Biochemist: Which surface of arabinose 5-phosphate isomerase does this 85-residue minibinder cover?

Structural biologist: Two helical stretches and their adjoining loops, where exposed leucines and isoleucines lie among charged side chains. The structures and binding effects are all computed estimates, which only experiments could confirm.

Biochemist: The target sequence is: MSHPGGALGRKLLLKLNDIMHSGDALPKVAPQALIRDALLEISQKGLGMTAIVDEQDTLLGIFTDGDLRRILDKRIDIHSTVIADVMTRQPTVAQPNLLAVEGLNLMQAKRINGLMLVENNKLVGALNMHDLLKAGVM

The starting binder is: MTFEEFKEKFAAIVKEFEASGNMEEALKKARELVREAKKDKEVFRDGFYHVAHRLMFDNEGGPLTKEVIDLLLDFLEIFVEEANQ

Predicted starting complex, target first:
Amino acid sequence: MSHPGGALGRKLLLKLNDIMHSGDALPKVAPQALIRDALLEISQKGLGMTAIVDEQDTLLGIFTDGDLRRILDKRIDIHSTVIADVMTRQPTVAQPNLLAVEGLNLMQAKRINGLMLVENNKLVGALNMHDLLKAGVM
Amino acid sequence: MTFEEFKEKFAAIVKEFEASGNMEEALKKARELVREAKKDKEVFRDGFYHVAHRLMFDNEGGPLTKEVIDLLLDFLEIFVEEANQ
């Protein structure tokens, strides 16, 4: 039952911006990208999702494994359909200065595996449940 | 077929492709596998998700090569094509 002192307390003080993927690690595509191109971005960045953003990095939507399952159901051609036609348009967002445990609670309450981080109307980061596990928040 | 059999055959297709680079043979085997999986709606749906999961999540051995990514993207398209038949 004993733990090294302070490890749990430190993890309760982590903020989303301490964990999030940002910059070149942030998965994002333009709304005119094809589904195939979005899947390439998802695989290359490794989060199981991508943001869809405009030229000002305004978040327009997300695309996740749940959205991909719908593609099978709707018989959509991934080589010819633009991501904007199939993306989720109202993704759950949080501010990067939110505590990581609060981000976990939000994701659990919304039953989502990924969270987009927005500051001043611009996408600045993303993370998934695996990132929280790796950081020790779960 | 069972979902466990699907997973085994999927893994073999990828392993053989990694060794040979033969996309045409890998896609032929992928289509055969998907058609067999199609006989059971749960296996078909779970198989699609299993391939998608391998492509989308970085929790089973690090980044995929571009060639394997291309294979998996075409594999998913085969599922879509077969669902339309």
């Amino acid at each position: 039952m004993s733990h090294p002192g302070g490890a749990l307390g430190r993890k309760l003080l982590l903020k989303l911006n301490d964990i999030m993927h940002s910059g070149d690690a942030l998965p994002k595509v333009a709304p005119q990208a094809l589904i195939r191109d979005a899947l390439l971005e998802i695989s290359q960045k490794g989060l199981g999702m991508t943001a869809i953003v405009d030229e000002q990095d305004t978040l327009l939507g997300i695309f996740t494994d749940g959205d991909l399952r719908r593609i099978l159901d709707k018989r959509i051609d991934i080589h010819s359909t633009v991501i904007a036609d199939v993306m989720t348009r109202q993704p759950t967002v949080a501010q990067p200065n939110l505590l990581a445990v609060e981000g976990l609670n939000l994701m659990q309450a919304k039953r989502i595996n990924g969270l987009m981080l927005v500051e001043n109307n611009k996408l600045v980061g993303a993370l998934n449940m695996h990132d929280l596990l790796k950081a020790g928040v779960m | 077929m069972t979902f466990e059999e699907f997973k085994e055959k999927f893994a073999a297709i990828v392993k053989e492709f990694e060794a040979s680079g033969n996309m045409e043979e890998a896609l032929k085997k992928a289509r055969e596998l998907v058609r067999e999986a199609k006989k059971d709606k749960e296996v078909f749906r779970d198989g699609f998700y299993h391939v998608a999961h391998r492509l989308m999540f970085d929790n089973e051995g690090g980044p995929l090569t571009k060639e394997v990514i291309d294979l998996l993207l075409d594999f998913l398209e085969i599922f879509v094509e077969e669902a339309n038949q």

Each step changes the template, meaning the best design so far. I need a binder at least as good. Does F57->H clear that bar?

Structural biologist: No, it is predicted to fall far short. F57, in the loop between binder helices 3 and 4, rests against target G48 and D65. Histidine only grazes target R69, the binder shifts, and its D70 loses a salt bridge to target R36. The more hydrophobic phenyl ring probably anchors the loop.

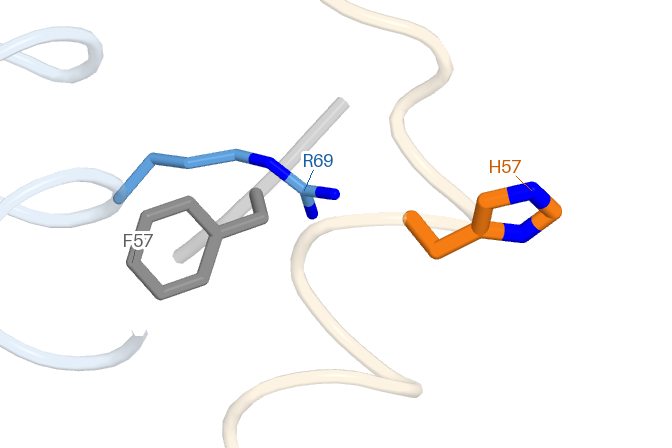
F57->H, with the old side chain in gray, the new in orange and target R69 in blue. Dashes in these pictures mark polar contacts in a single prediction; the discussion ignores those that don't recur across predictions.

Biochemist: Tell me whether R45->N with N84->E affects binding.

Structural biologist: It seems to: predicted binding weakens sharply. In the template, R45 on helix 3 brushes target R69, and N84 on helix 4 hydrogen-bonds to target R75. The variant cannot be placed reliably, and neither change can be blamed alone.

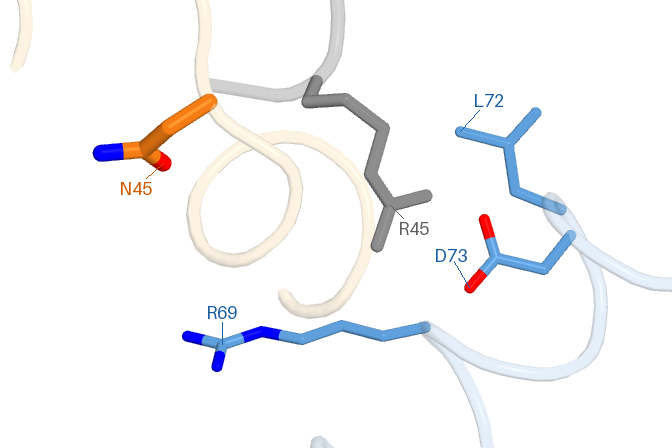
R45->N, with target R69, L72 and D73.

Biochemist: Is binding diminished with L55->N?

Structural biologist: Yes, greatly, in the prediction. L55 on binder helix 3 lies against target S43 and hydrogen-bonds to it through the backbone. With asparagine, no dependable arrangement emerges, suggesting that a polar amide cannot replace leucine's packing.

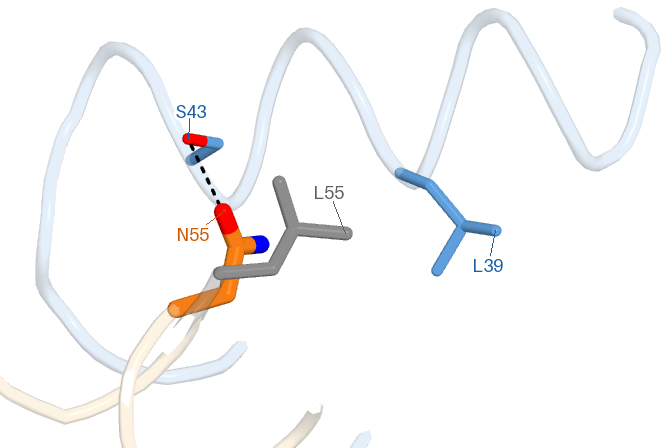
L55->N, with target L39 and S43.

Biochemist: Does L55->F at least match the template?

Structural biologist: No, it is predicted to fall short. The ring meets target L39 instead of S43, and binder N84 loses its hydrogen bond to target R75. Hydrophobicity alone seems insufficient here; shape probably matters too.

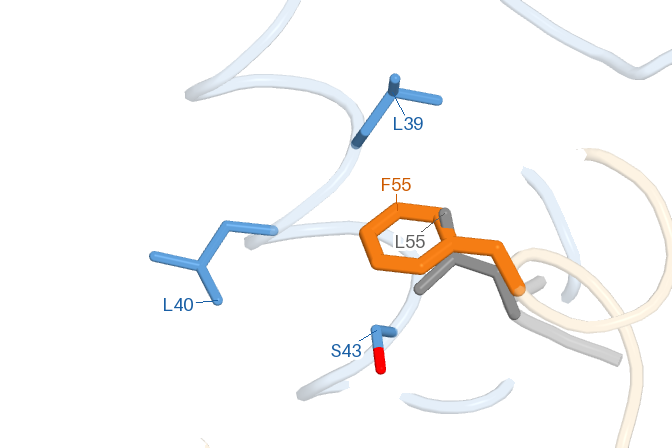
L55->F, with target L39, L40 and S43.

Biochemist: Does E77->R with Q85->W affect binding?

Structural biologist: Apparently so: modelled binding weakens. Arginine removes a negative charge from binder helix 4 near target D77, but only skims target I78 and H79, where glutamate packs. The binder's last residue, previously without steady contact, hardly reaches target R75 as tryptophan, and binder N84's hydrogen bond there disappears. The two effects cannot be separated.

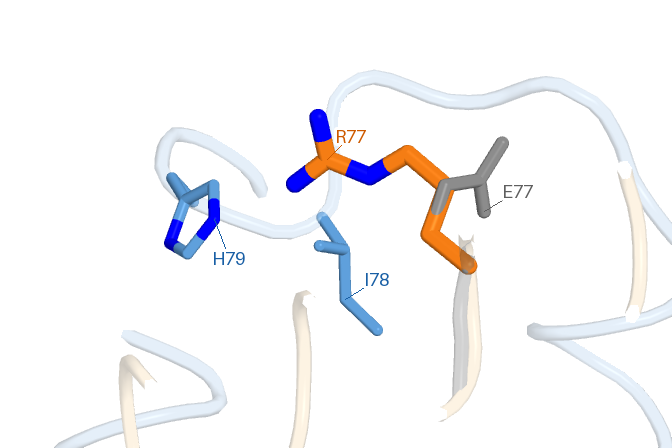
E77->R, with target I78 and H79.

Biochemist: Does M56->S diminish binding?

Structural biologist: Yes, the computed loss is large. Binder M56 nestles among target I42, G48, T64 and D65, with a backbone hydrogen bond to G48. Serine makes only glancing contact with target L39 and I42, and the binder moves. It is probably too short and polar to fill that space.

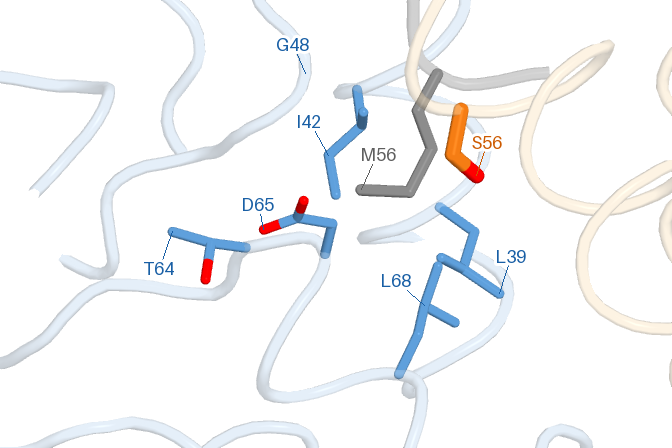
M56->S, with target L39, I42, G48, T64, D65 and L68.

Biochemist: Is L55->S as good as the template?

Structural biologist: No, it is expected to bind less well. The backbone hydrogen bond to target S43 survives, but the packing goes, which suggests that leucine's side chain itself contributes.

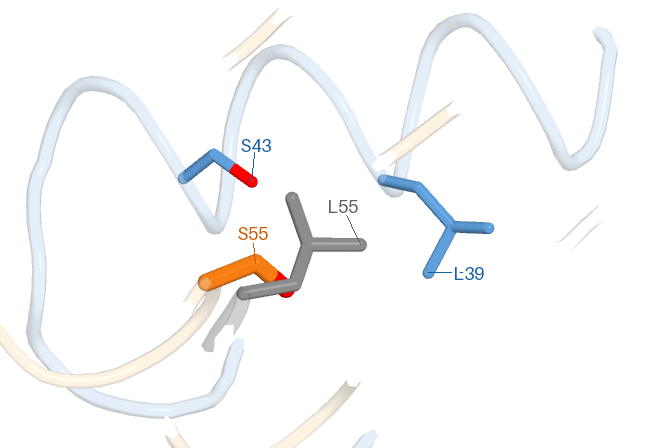
L55->S, with target L39 and S43.

Biochemist: Tell me whether L55->Y with D70->E makes a difference.

Structural biologist: It seems to: predicted binding is far weaker. Tyrosine keeps the contacts with target S43, leans on L39 and hydrogen-bonds to the backbone of L39 and L40. Meanwhile, the longer acid at binder position 70 loses the salt bridge to target R36. Extra hydrogen bonds do not guarantee a better design.

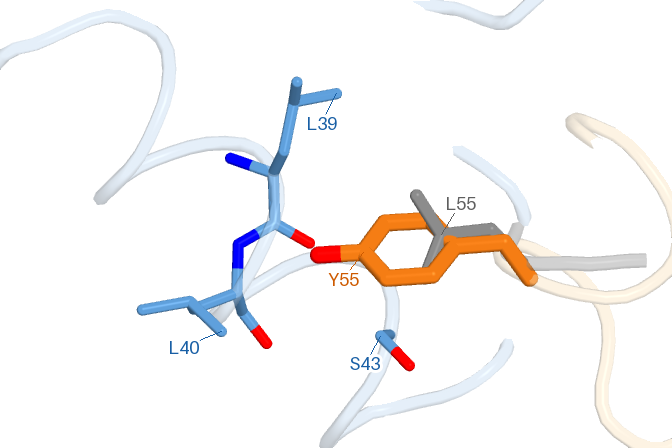
L55->Y, with target L39, L40 and S43.

Biochemist: Is binding reduced with R45->D?

Structural biologist: Yes, severely, by the computed estimate, and the binder has no convincing placement. Reversing the charge might matter, but the original arginine's faint contact with target R69 does not explain the loss.

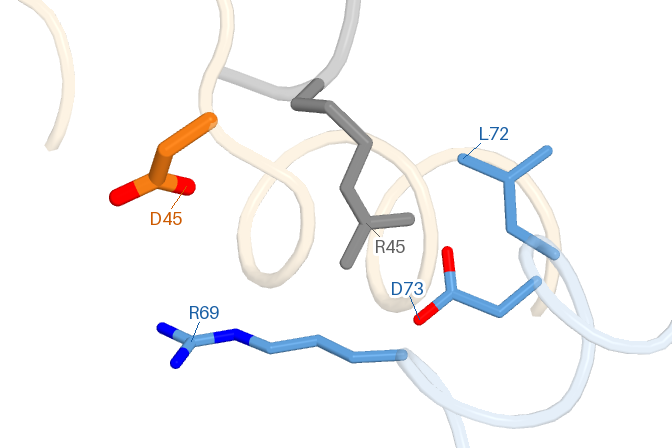
R45->D, with target R69, L72 and D73.

Biochemist: Does R45->W hold up against the template?

Structural biologist: No, it is predicted to be far worse, although tryptophan trades that faint contact for packing against target L72. Arginine may do something these contacts do not reveal.

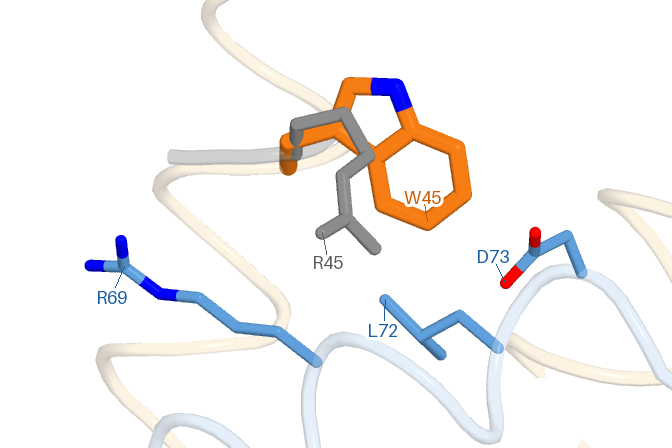
R45->W, with target R69, L72 and D73.

Biochemist: Does L55->Y alone alter binding?

Structural biologist: It appears to: modelled binding drops steeply. Where leucine sits against target S43, tyrosine yields no trustworthy complex. So it can do harm without D70->E, perhaps through its bulk.

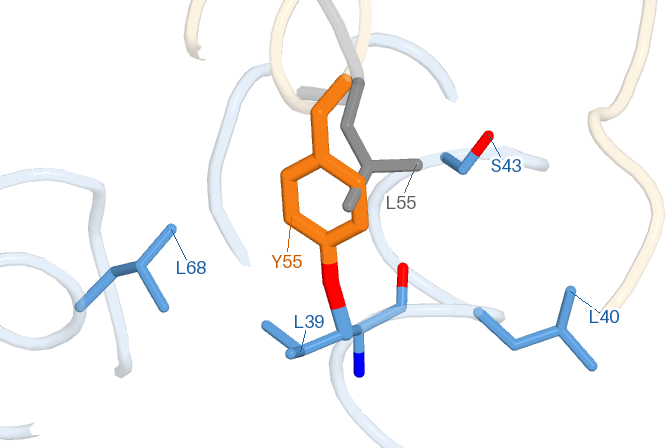
L55->Y, with target L39, L40, S43 and L68.

Biochemist: Is binding diminished by F44->L with M56->K?

Structural biologist: Yes, heavily, in the prediction, and the binder's position becomes uncertain. Binder F44 has no steady target contact, whereas M56 is closely surrounded. Putting a charge beside target I42 is a plausible cause, though F44->L may contribute.

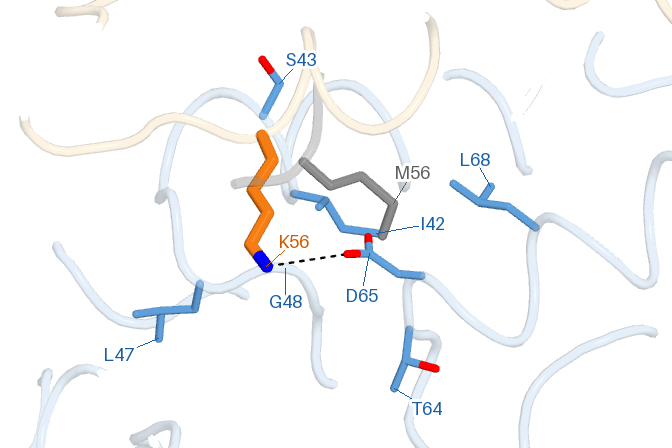
M56->K, with target I42, S43, L47, G48, T64, D65 and L68.

Biochemist: Does F48->M clear the template's bar?

Structural biologist: Yes, and it is predicted to surpass it by far. On binder helix 3, phenylalanine contacts target L68 and L72; methionine keeps only L72. However, binder A52 now reaches target L68, and binder Y49 gains packing and a hydrogen bond with target D73, although binder N84 loses its bond to target R75. The flexible side chain may let the helix seat better. This becomes the template.

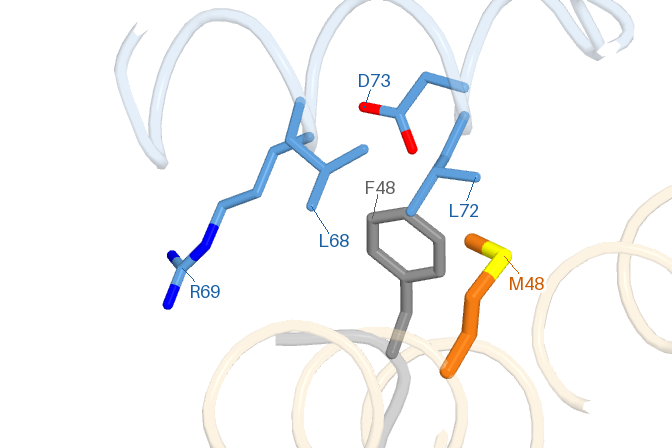
F48->M, with target L68, R69, L72 and D73.

Biochemist: Tell me whether I69->R with L73->Y affects binding.

Structural biologist: It seems to: computed binding weakens greatly, with no reliable docking. On the template's helix 4, I69 covers target L40 and S43, and L73 covers target R36 and L39. Added charge and bulk probably suit this partly hydrophobic patch poorly, but their shares are unknown.

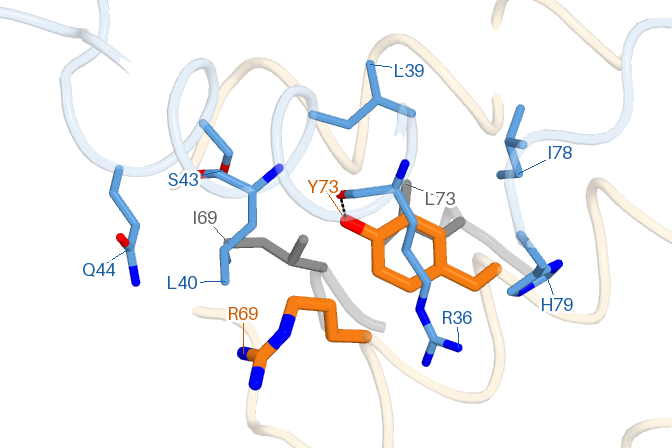
I69->R and L73->Y, with target R36, L39, L40, S43, Q44, I78 and H79.

Biochemist: Is binding diminished by L73->I with E77->R?

Structural biologist: No, it is predicted to be enhanced. Isoleucine keeps target L39 but leaves R36. Arginine stays against target H79, giving up a hydrogen bond to the I78 backbone while removing the like charge near D77. Binder L76 gains contact with target L72, and binder D70 loses its salt bridge. Relieved repulsion may help, but E77->R also appears in an earlier losing pair, so neither change earns sole credit. Both enter the template.

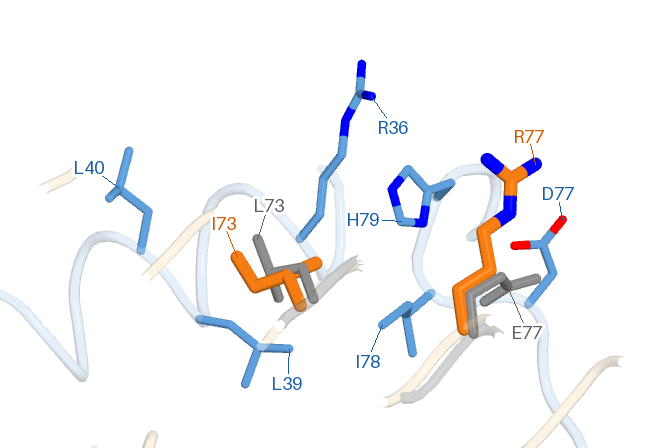
L73->I and E77->R, with target R36, L39, L40, D77, I78 and H79.

Biochemist: Is D58->P with R77->Q at least as good as that template?

Structural biologist: Yes, it is predicted to be better. In the binder's loop, aspartate scarcely meets target G46, while proline lies against G46 and S43 and may stiffen the backbone. Glutamine retains target H79 and adds hydrogen bonds to D77 and the I78 backbone. Binder I73 also reaches target L40, and binder N84 bonds to the backbone of target R75. Both changes are kept, their contributions unresolved.

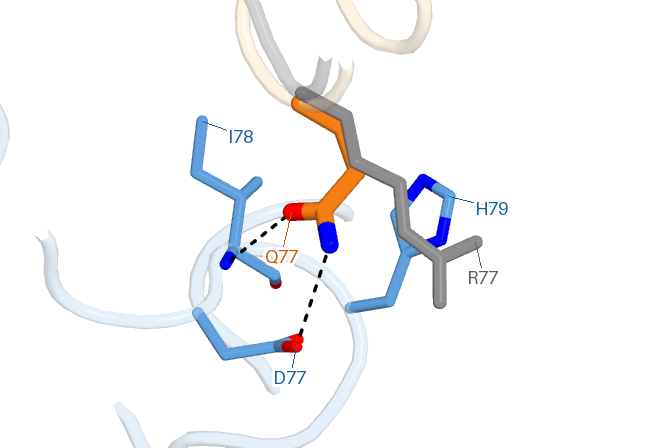
R77->Q, with target D77, I78 and H79.

Biochemist: Which design is best overall?

Structural biologist: The one carrying F48->M, D58->P, L73->I and E77->Q. It is predicted to be far better than the start, with a confidently modelled interface.

Its sequence is: MTFEEFKEKFAAIVKEFEASGNMEEALKKARELVREAKKDKEVFRDGMYHVAHRLMFPNEGGPLTKEVIDLLIDFLQIFVEEANQ

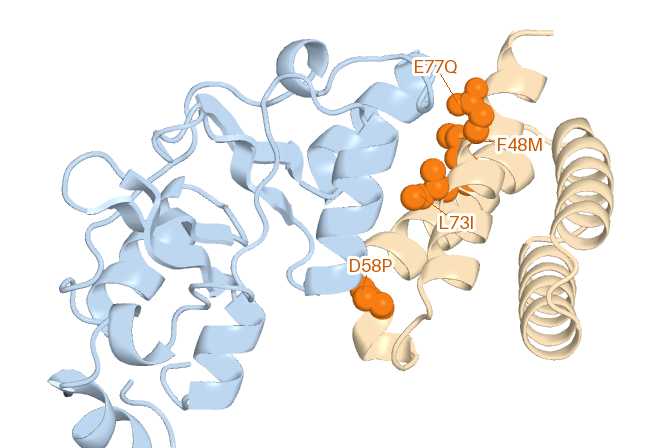
The final complex, with the target pale blue, the binder pale orange and side chains that differ from the start as orange spheres.

Biochemist: What does this target want from a binder?

Structural biologist: The predictions favor well-fitted hydrophobic side chains on binder helix 3: methionine at 48 against target L72, leucine at 55 beside target L39 and S43, and methionine at 56 among target I42, T64, D65 and L68. They also favor phenylalanine at 57 and, for unclear reasons, arginine at 45.

On evidence from paired changes, they favor proline at 58, isoleucines at 69 and 73 over target L40, and neutral amides for hydrogen bonding: glutamine at 77 beside target D77, and asparagine at 84 beside target R75. They argue against aromatic or small polar residues at 55, serine at 56 and histidine at 57, and more tentatively against positive charge at 56 or 69 and a bulky ring at 73.